# Designing a minibinder against a DUF6922 domain-containing protein

The binder covers a patch of helices and loops on an Ignavibacteriota DUF6922 domain-containing protein, where exposed tryptophan, tyrosine, proline and methionine side chains lie among acidic residues. It is a 94-residue minibinder that meets this surface with its second and third helices. All structures and binding effects here come from calculation, with no experimental measurement behind them.

Target: MRTFTQEEKDLLSPVFWEIDIDKIDKSDFDSHKKYVIERILQYGMTEHVSWMLKNFSENDITDAVKSSRIIDRRTANYWSLHYGINKNEILCFTKQSEMSNSMF

Starting binder: SDEDRKEAKELIEELKKVFEAFKAWVEKLREERPNLSEEEFKKELAKAKKRYQRGMDKLMPRAKELRQRNLDAYKAIMEVIAEIQKGVKALLKQ

Predicted starting complex, target first:
């Protein structure tokens, strides 16, 4: 079973304030990949993002970016450029673009 | 900026109040422990945890907004949250 090191617990616990990190392991995060990635993208600092990049695949991260309803547009834009994601595949952009066009 | 520092200070004080309310509830619950069944104690502890969670959930969107404007101010908030979580863990462990 994959466990968190103490350094990982200290790093991650403030970003996941509702979770007792001592009572879970990394398989719990693997079962909730989108939630974990979205939380880091909303509340993480550089070191949290570095941890995310080491612990999740590009596909895991791009899937979360594409389907997220809660990350902001600047975050979505950064990751679309970083991974070369077509903005037409990102819910944050397609949903807002369609609304803007309909209002004119 | 001075406005961002003021916002961070205010948010930190509110976060500390959420923790102190949780601490007070848990301490009162432990004083009452001999009068409670195991199930009653676990149920009351779960209620205290839920109220703490709701208090944090209400405050964190303000921290997220500050993160976008001022990372130094946000770092101070994250350090306080880390301290609060250590306190929560200690209270639950006894």
């Amino acid at each position: 079973m994959r466990t968190f090191t103490q350094e990982e617990k200290d790093l991650l616990s403030p970003v996941f304030w509702e979770i007792d990190i001592d009572k879970i392991d990394k398989s719990d995060f693997d079962s909730h990949k989108k939630y974990v990635i979205e939380r880091i993208l909303q509340y993480g600092m550089t070191e949290h993002v570095s941890w995310m990049l080491k612990n999740f695949s590009e596909n895991d991260i791009t899937d979360a970016v594409k389907s997220s309803r809660i990350i902001d547009r600047r975050t979505a834009n950064y990751w679309s450029l970083h991974y070369g994601i077509n903005k037409n595949e990102i819910l944050c952009f397609t949903k807002q673009s369609e609304m803007s066009n309909s209002m004119f | 900026s001075d406005e961002d520092r003021k916002e961070a200070k205010e948010l930190i004080e509110e976060l500390k109040k959420v923790f102190e309310a949780f601490k007070a509830w848990v301490e009162k619950l432990r004083e009452e422990r001999p009068n409670l069944s195991e199930e009653e104690f676990k149920k009351e502890l779960a209620k205290a945890k839920k109220r703490y969670q709701r208090g944090m959930d209400k405050l964190m969107p303000r921290a997220k907004e500050l993160r976008q404007r001022n990372l130094d101010a946000y770092k101070a908030i994250m350090e306080v949250i880390a301290e609060i979580q250590k306190g929560v863990k200690a209270l639950l462990k006894q």

Each mutant is one change to the best design so far, initially the starting binder.

## 1. Y74Q

Binder Y74, on helix 3, rests against target Y43 and M45 and hydrogen-bonds to the Y43 backbone. Glutamine is predicted to bind far worse. It keeps the bond and the M45 contact but loses the packing against Y43, suggesting that the ring matters.

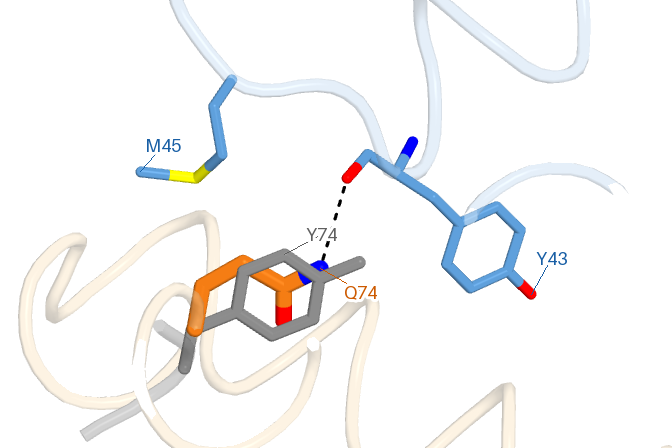
Y74Q beside target Y43 and M45, with the old side chain gray, the new one orange and target residues blue. In every panel, a dashed line is a polar contact in that particular model; only those that persist from model to model count as bonds in the text.

## 2. K64M

On helix 2, binder K64 hydrogen-bonds to target Q42 and lies against Q42 and Y43. The calculation strongly disfavors methionine. No reliable binding arrangement emerges, so a need for lysine's amino group is only an inference.

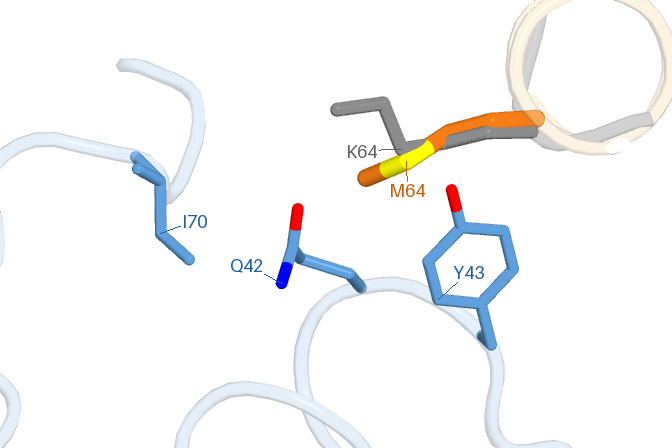
K64M overlaid on the earlier design's pose, near target Q42, Y43 and I70.

## 3. R67A

Binder R67, on helix 2, hydrogen-bonds to the backbone of target L41, Q42 and G44 and presses against Q42 and Y43. Alanine ranks worse. It makes no lasting contact, and its methyl group cannot replace arginine's hydrogen-bond donors, which probably explains the loss.

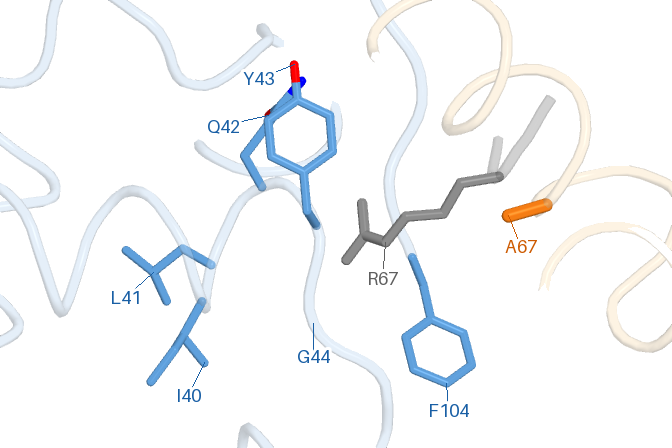
R67A with target residues I40 through G44.

## 4. K64Y

Tyrosine replaces binder K64, the hydrogen-bond partner of target Q42. The modelled interaction gets much weaker. The ring still touches Q42 and Y43, but the bond is gone, so packing alone seems insufficient.

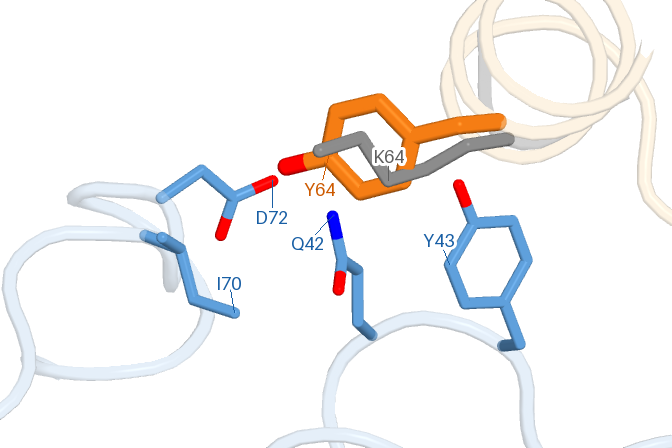
K64Y near target Q42, Y43, I70 and D72.

## 5. I81W

Binder I81, on helix 3, sits against target P14. Tryptophan is predicted to be strongly deleterious. It adds a bond to the P14 backbone and reaches target W17, but binder M56, M78 and Q85 each lose a contact. Its bulk may disturb the surrounding fit.

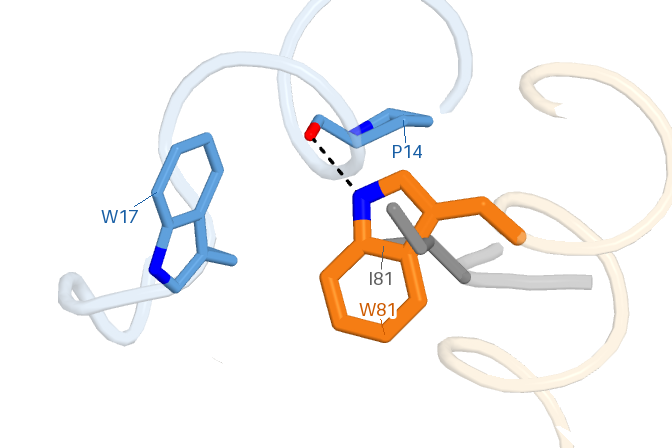
I81W beside target P14 and W17.

## 6. K64E

This change reverses the charge of binder K64, which contacts target Q42 and Y43. The mutant ranks far worse. Glutamate retains the packing but loses the hydrogen bond, and nearby target D72 probably repels it.

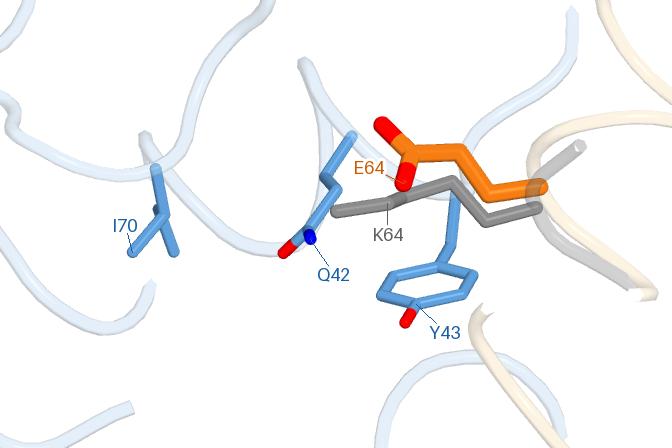
K64E with target Q42, Y43 and I70.

## 7. M60Q

Binder M60, on helix 2, nestles against target W17 and Y43. Glutamine is heavily disfavored by the calculation. It touches both rings and hydrogen-bonds to target R39 and Y43, while binder D57 loses its bond to W17. The new bonds may not repay the cost of burying a polar amide.

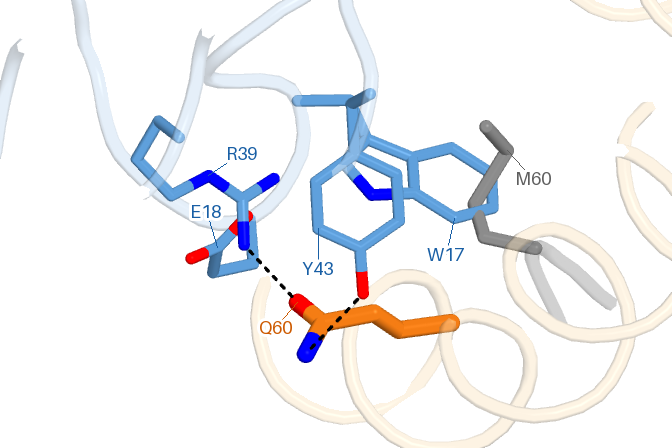
M60Q among target W17, E18, R39 and Y43.

## 8. M60W

Tryptophan takes the place of binder M60 against target W17 and Y43. Predicted binding is far worse. The binder cannot be placed with confidence; perhaps a rigid ring is too large for the space that flexible methionine fills.

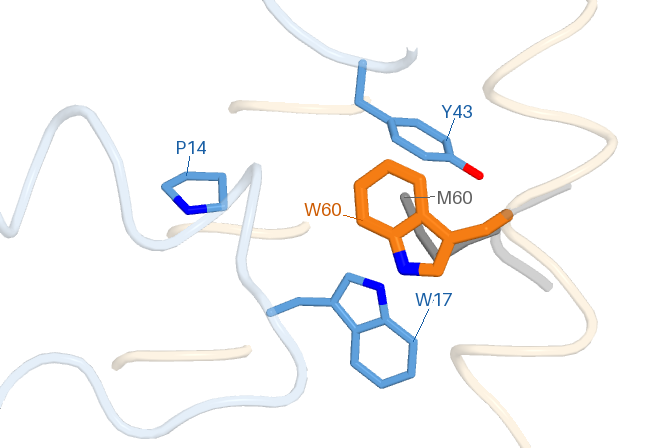
M60W near target P14, W17 and Y43.

## 9. Q53E

Binder Q53, on helix 2, touches target E18 and hydrogen-bonds to its backbone. Glutamate is predicted to be neutral. The contact survives without the bond, suggesting that the bond contributes little. The contacts do not explain why the neighboring acids carry no evident penalty.

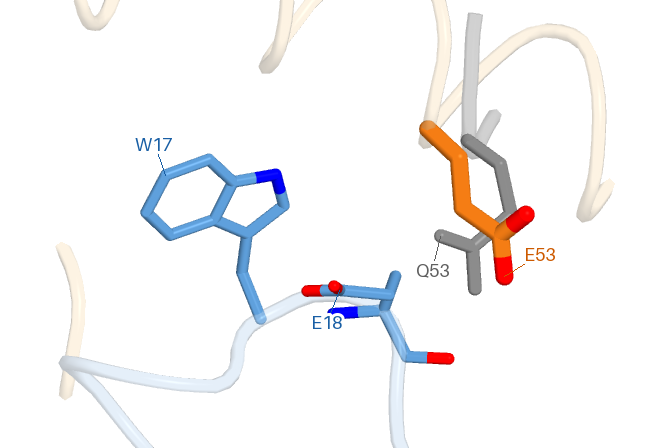
Q53E beside target W17 and E18.

## 10. A82S

On helix 3, binder A82 leans on target P14. Serine ranks about the same. It makes the same contact, probably because it is nearly as small, and the change is not kept.

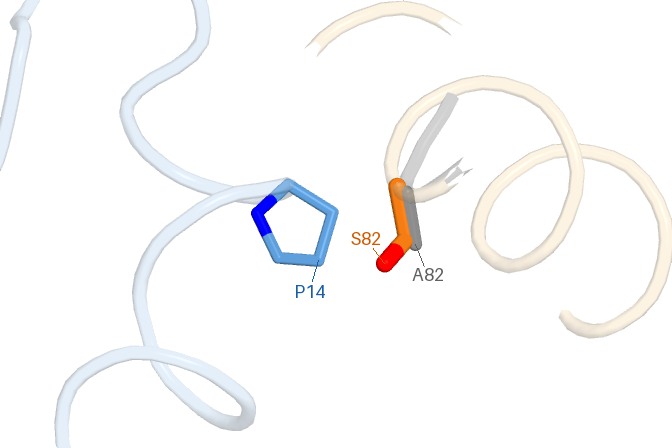
A82S next to target P14.

## 11. K64Q

Glutamine puts a neutral amide where binder K64 bonds to the side chain of target Q42. The modelled interaction weakens sharply. Glutamine bonds to the Q42 backbone instead and packs only against target Y43, so lysine's reach or charge may be needed.

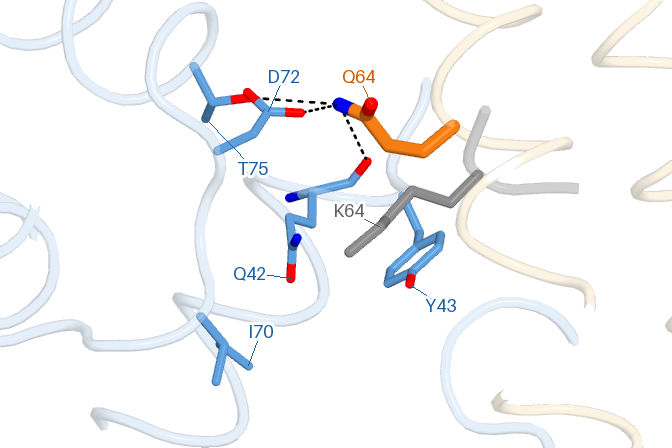
K64Q among target Q42, Y43, I70, D72 and T75.

## 12. R67T

Threonine replaces binder R67, which grips the backbone of target L41, Q42 and G44. This mutant is predicted to bind much worse. There is no dependable model of the complex, but threonine is presumably too short to span those backbone groups.

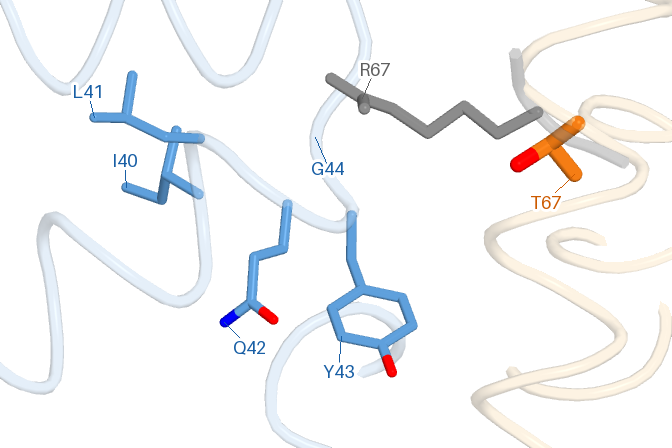
R67T overlaid on the earlier design's pose, with target I40 through G44.

## 13. R67W

Binder R67, with its bonds to the target backbone, now becomes tryptophan. The calculation strongly disfavors it. The ring only grazes target G44 and M45 and makes none of those bonds, so size appears to be no substitute for arginine's donors.

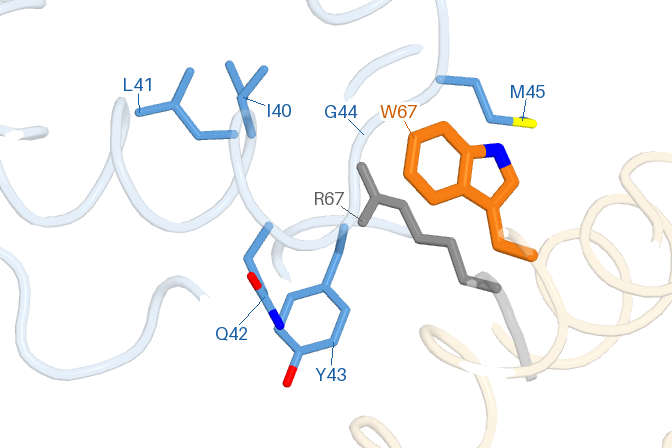
R67W alongside target I40 through M45.

## 14. K75L

Binder K75, on helix 3, lies against target M45. Leucine ranks worse. It still touches M45, a seemingly suitable hydrophobic partner, so the contacts leave this result unexplained.

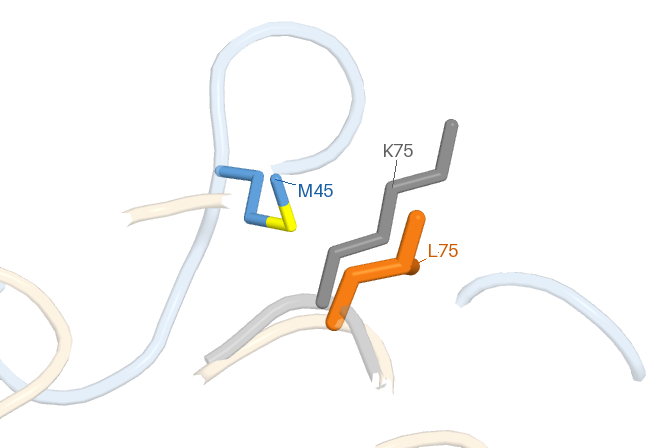
K75L beside target M45.

## 15. Q53K

Lysine replaces binder Q53, which touches target E18 and bonds to its backbone. The change is predicted to be beneficial and is carried forward. Lysine keeps the packing without the bond, and binder Q85 loses some contact with target S13. General attraction to the acidic surroundings may explain the gain, although no salt bridge appears.

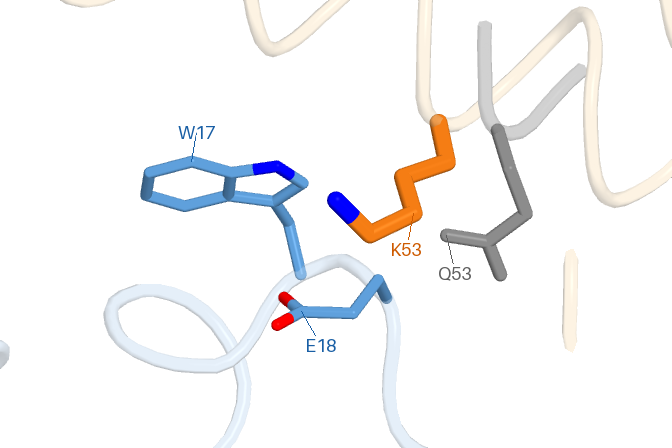
Q53K with target W17 and E18.

## 16. D57M

In the design carrying Q53K, binder D57 on helix 2 hydrogen-bonds to target W17. With methionine, the modelled interaction gets weaker. Packing replaces the bond, suggesting that the indole NH of W17 is better served by an acceptor such as aspartate.

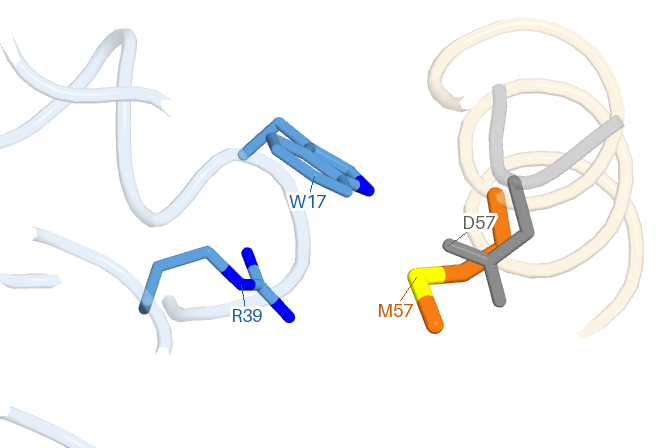
D57M near target W17 and R39.

## 17. K64I

Branched isoleucine replaces binder K64 against target Q42 and Y43. It ranks far worse than the best design so far. Only its Y43 contact remains, and binder R67 loses part of its hold on target L41 and Q42. Again, lysine's long chain and charged tip seem important.

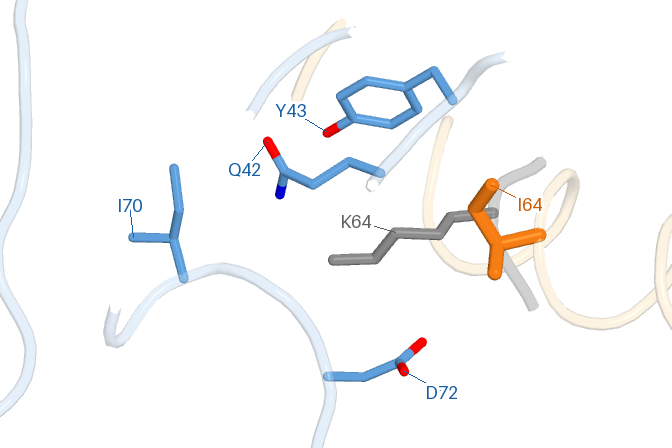
K64I near target Q42, Y43, I70 and D72.

## 18. Q85E

Binder Q85, on helix 3, currently bonds to the backbone of target S13 and W17 and rests on W17. Glutamate leaves predicted binding about unchanged and is not kept. It touches both residues without either bond, so packing may matter more here.

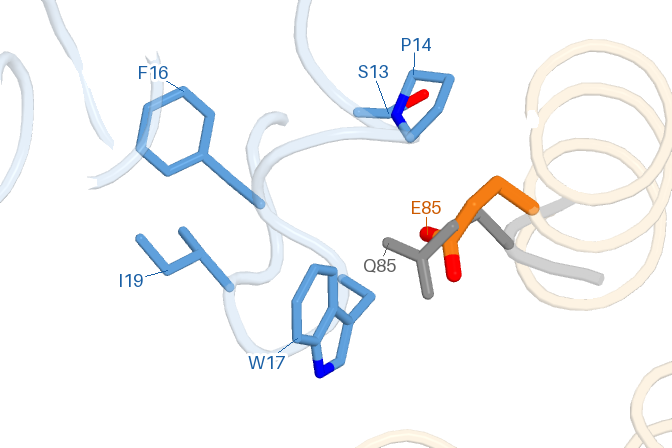
Q85E among target S13, P14, F16, W17 and I19.

## 19. K89Q

Binder K89, on helix 3, touches target D22 and forms a salt bridge with it. Glutamine is favored by the calculation and is kept. It only brushes target S13, I21 and D22, but binder K93 takes over the salt bridge and binder Q85 regains its packing and side-chain bond with S13. The benefit may come from this rearrangement.

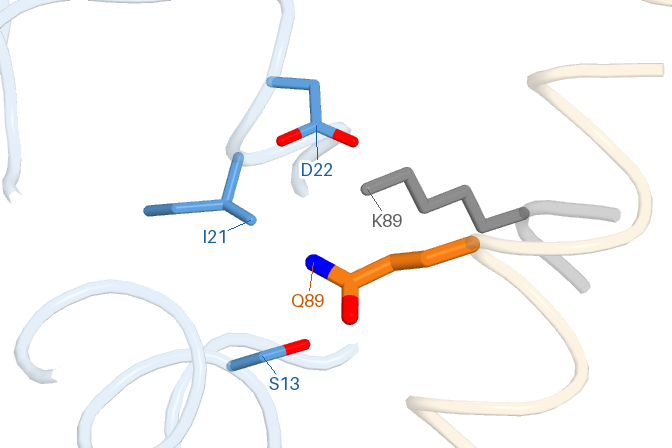
K89Q beside target S13, I21 and D22.

## The resulting design

The best design overall combines Q53K and K89Q. It ranks far better than the start, and its interface is predicted with confidence.

Final binder: SDEDRKEAKELIEELKKVFEAFKAWVEKLREERPNLSEEEFKKELAKAKKRYKRGMDKLMPRAKELRQRNLDAYKAIMEVIAEIQKGVQALLKQ

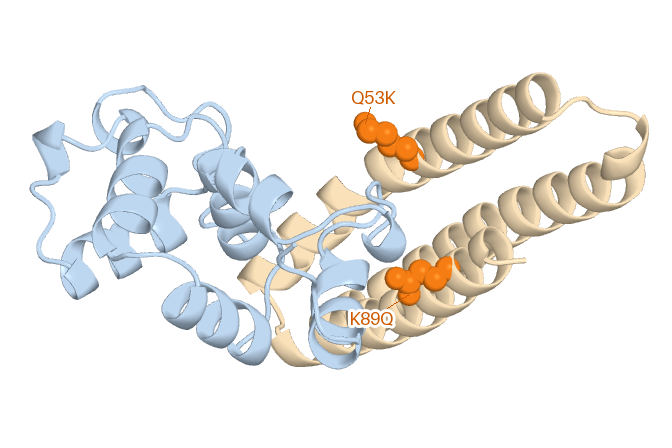
The final complex, with the target pale blue, the binder pale orange, and Q53K and K89Q as orange spheres.

## What this target wants from a binder

The predictions favor long, positive hydrogen-bond donors facing target L41 through G44: binder K64 for the Q42 side chain and binder R67 for the backbone. Every replacement tried at either position ranks worse.

Around target P14, W17, Y43 and M45, they favor a binder with flexible, nonpolar M60, aromatic Y74 and moderately sized I81, supported by the acceptor D57 and by K75. Tryptophan at 60 or 81 and glutamine at 60 or 74 are best avoided, even when new hydrogen bonds appear.

Elsewhere the calculation allows more freedom. The binder tolerates serine at 82 and glutamate at 53 or 85. Its predicted gains come from lysine at 53, beside target E18, and glutamine at 89, which leaves binder K93 to pair with target D22.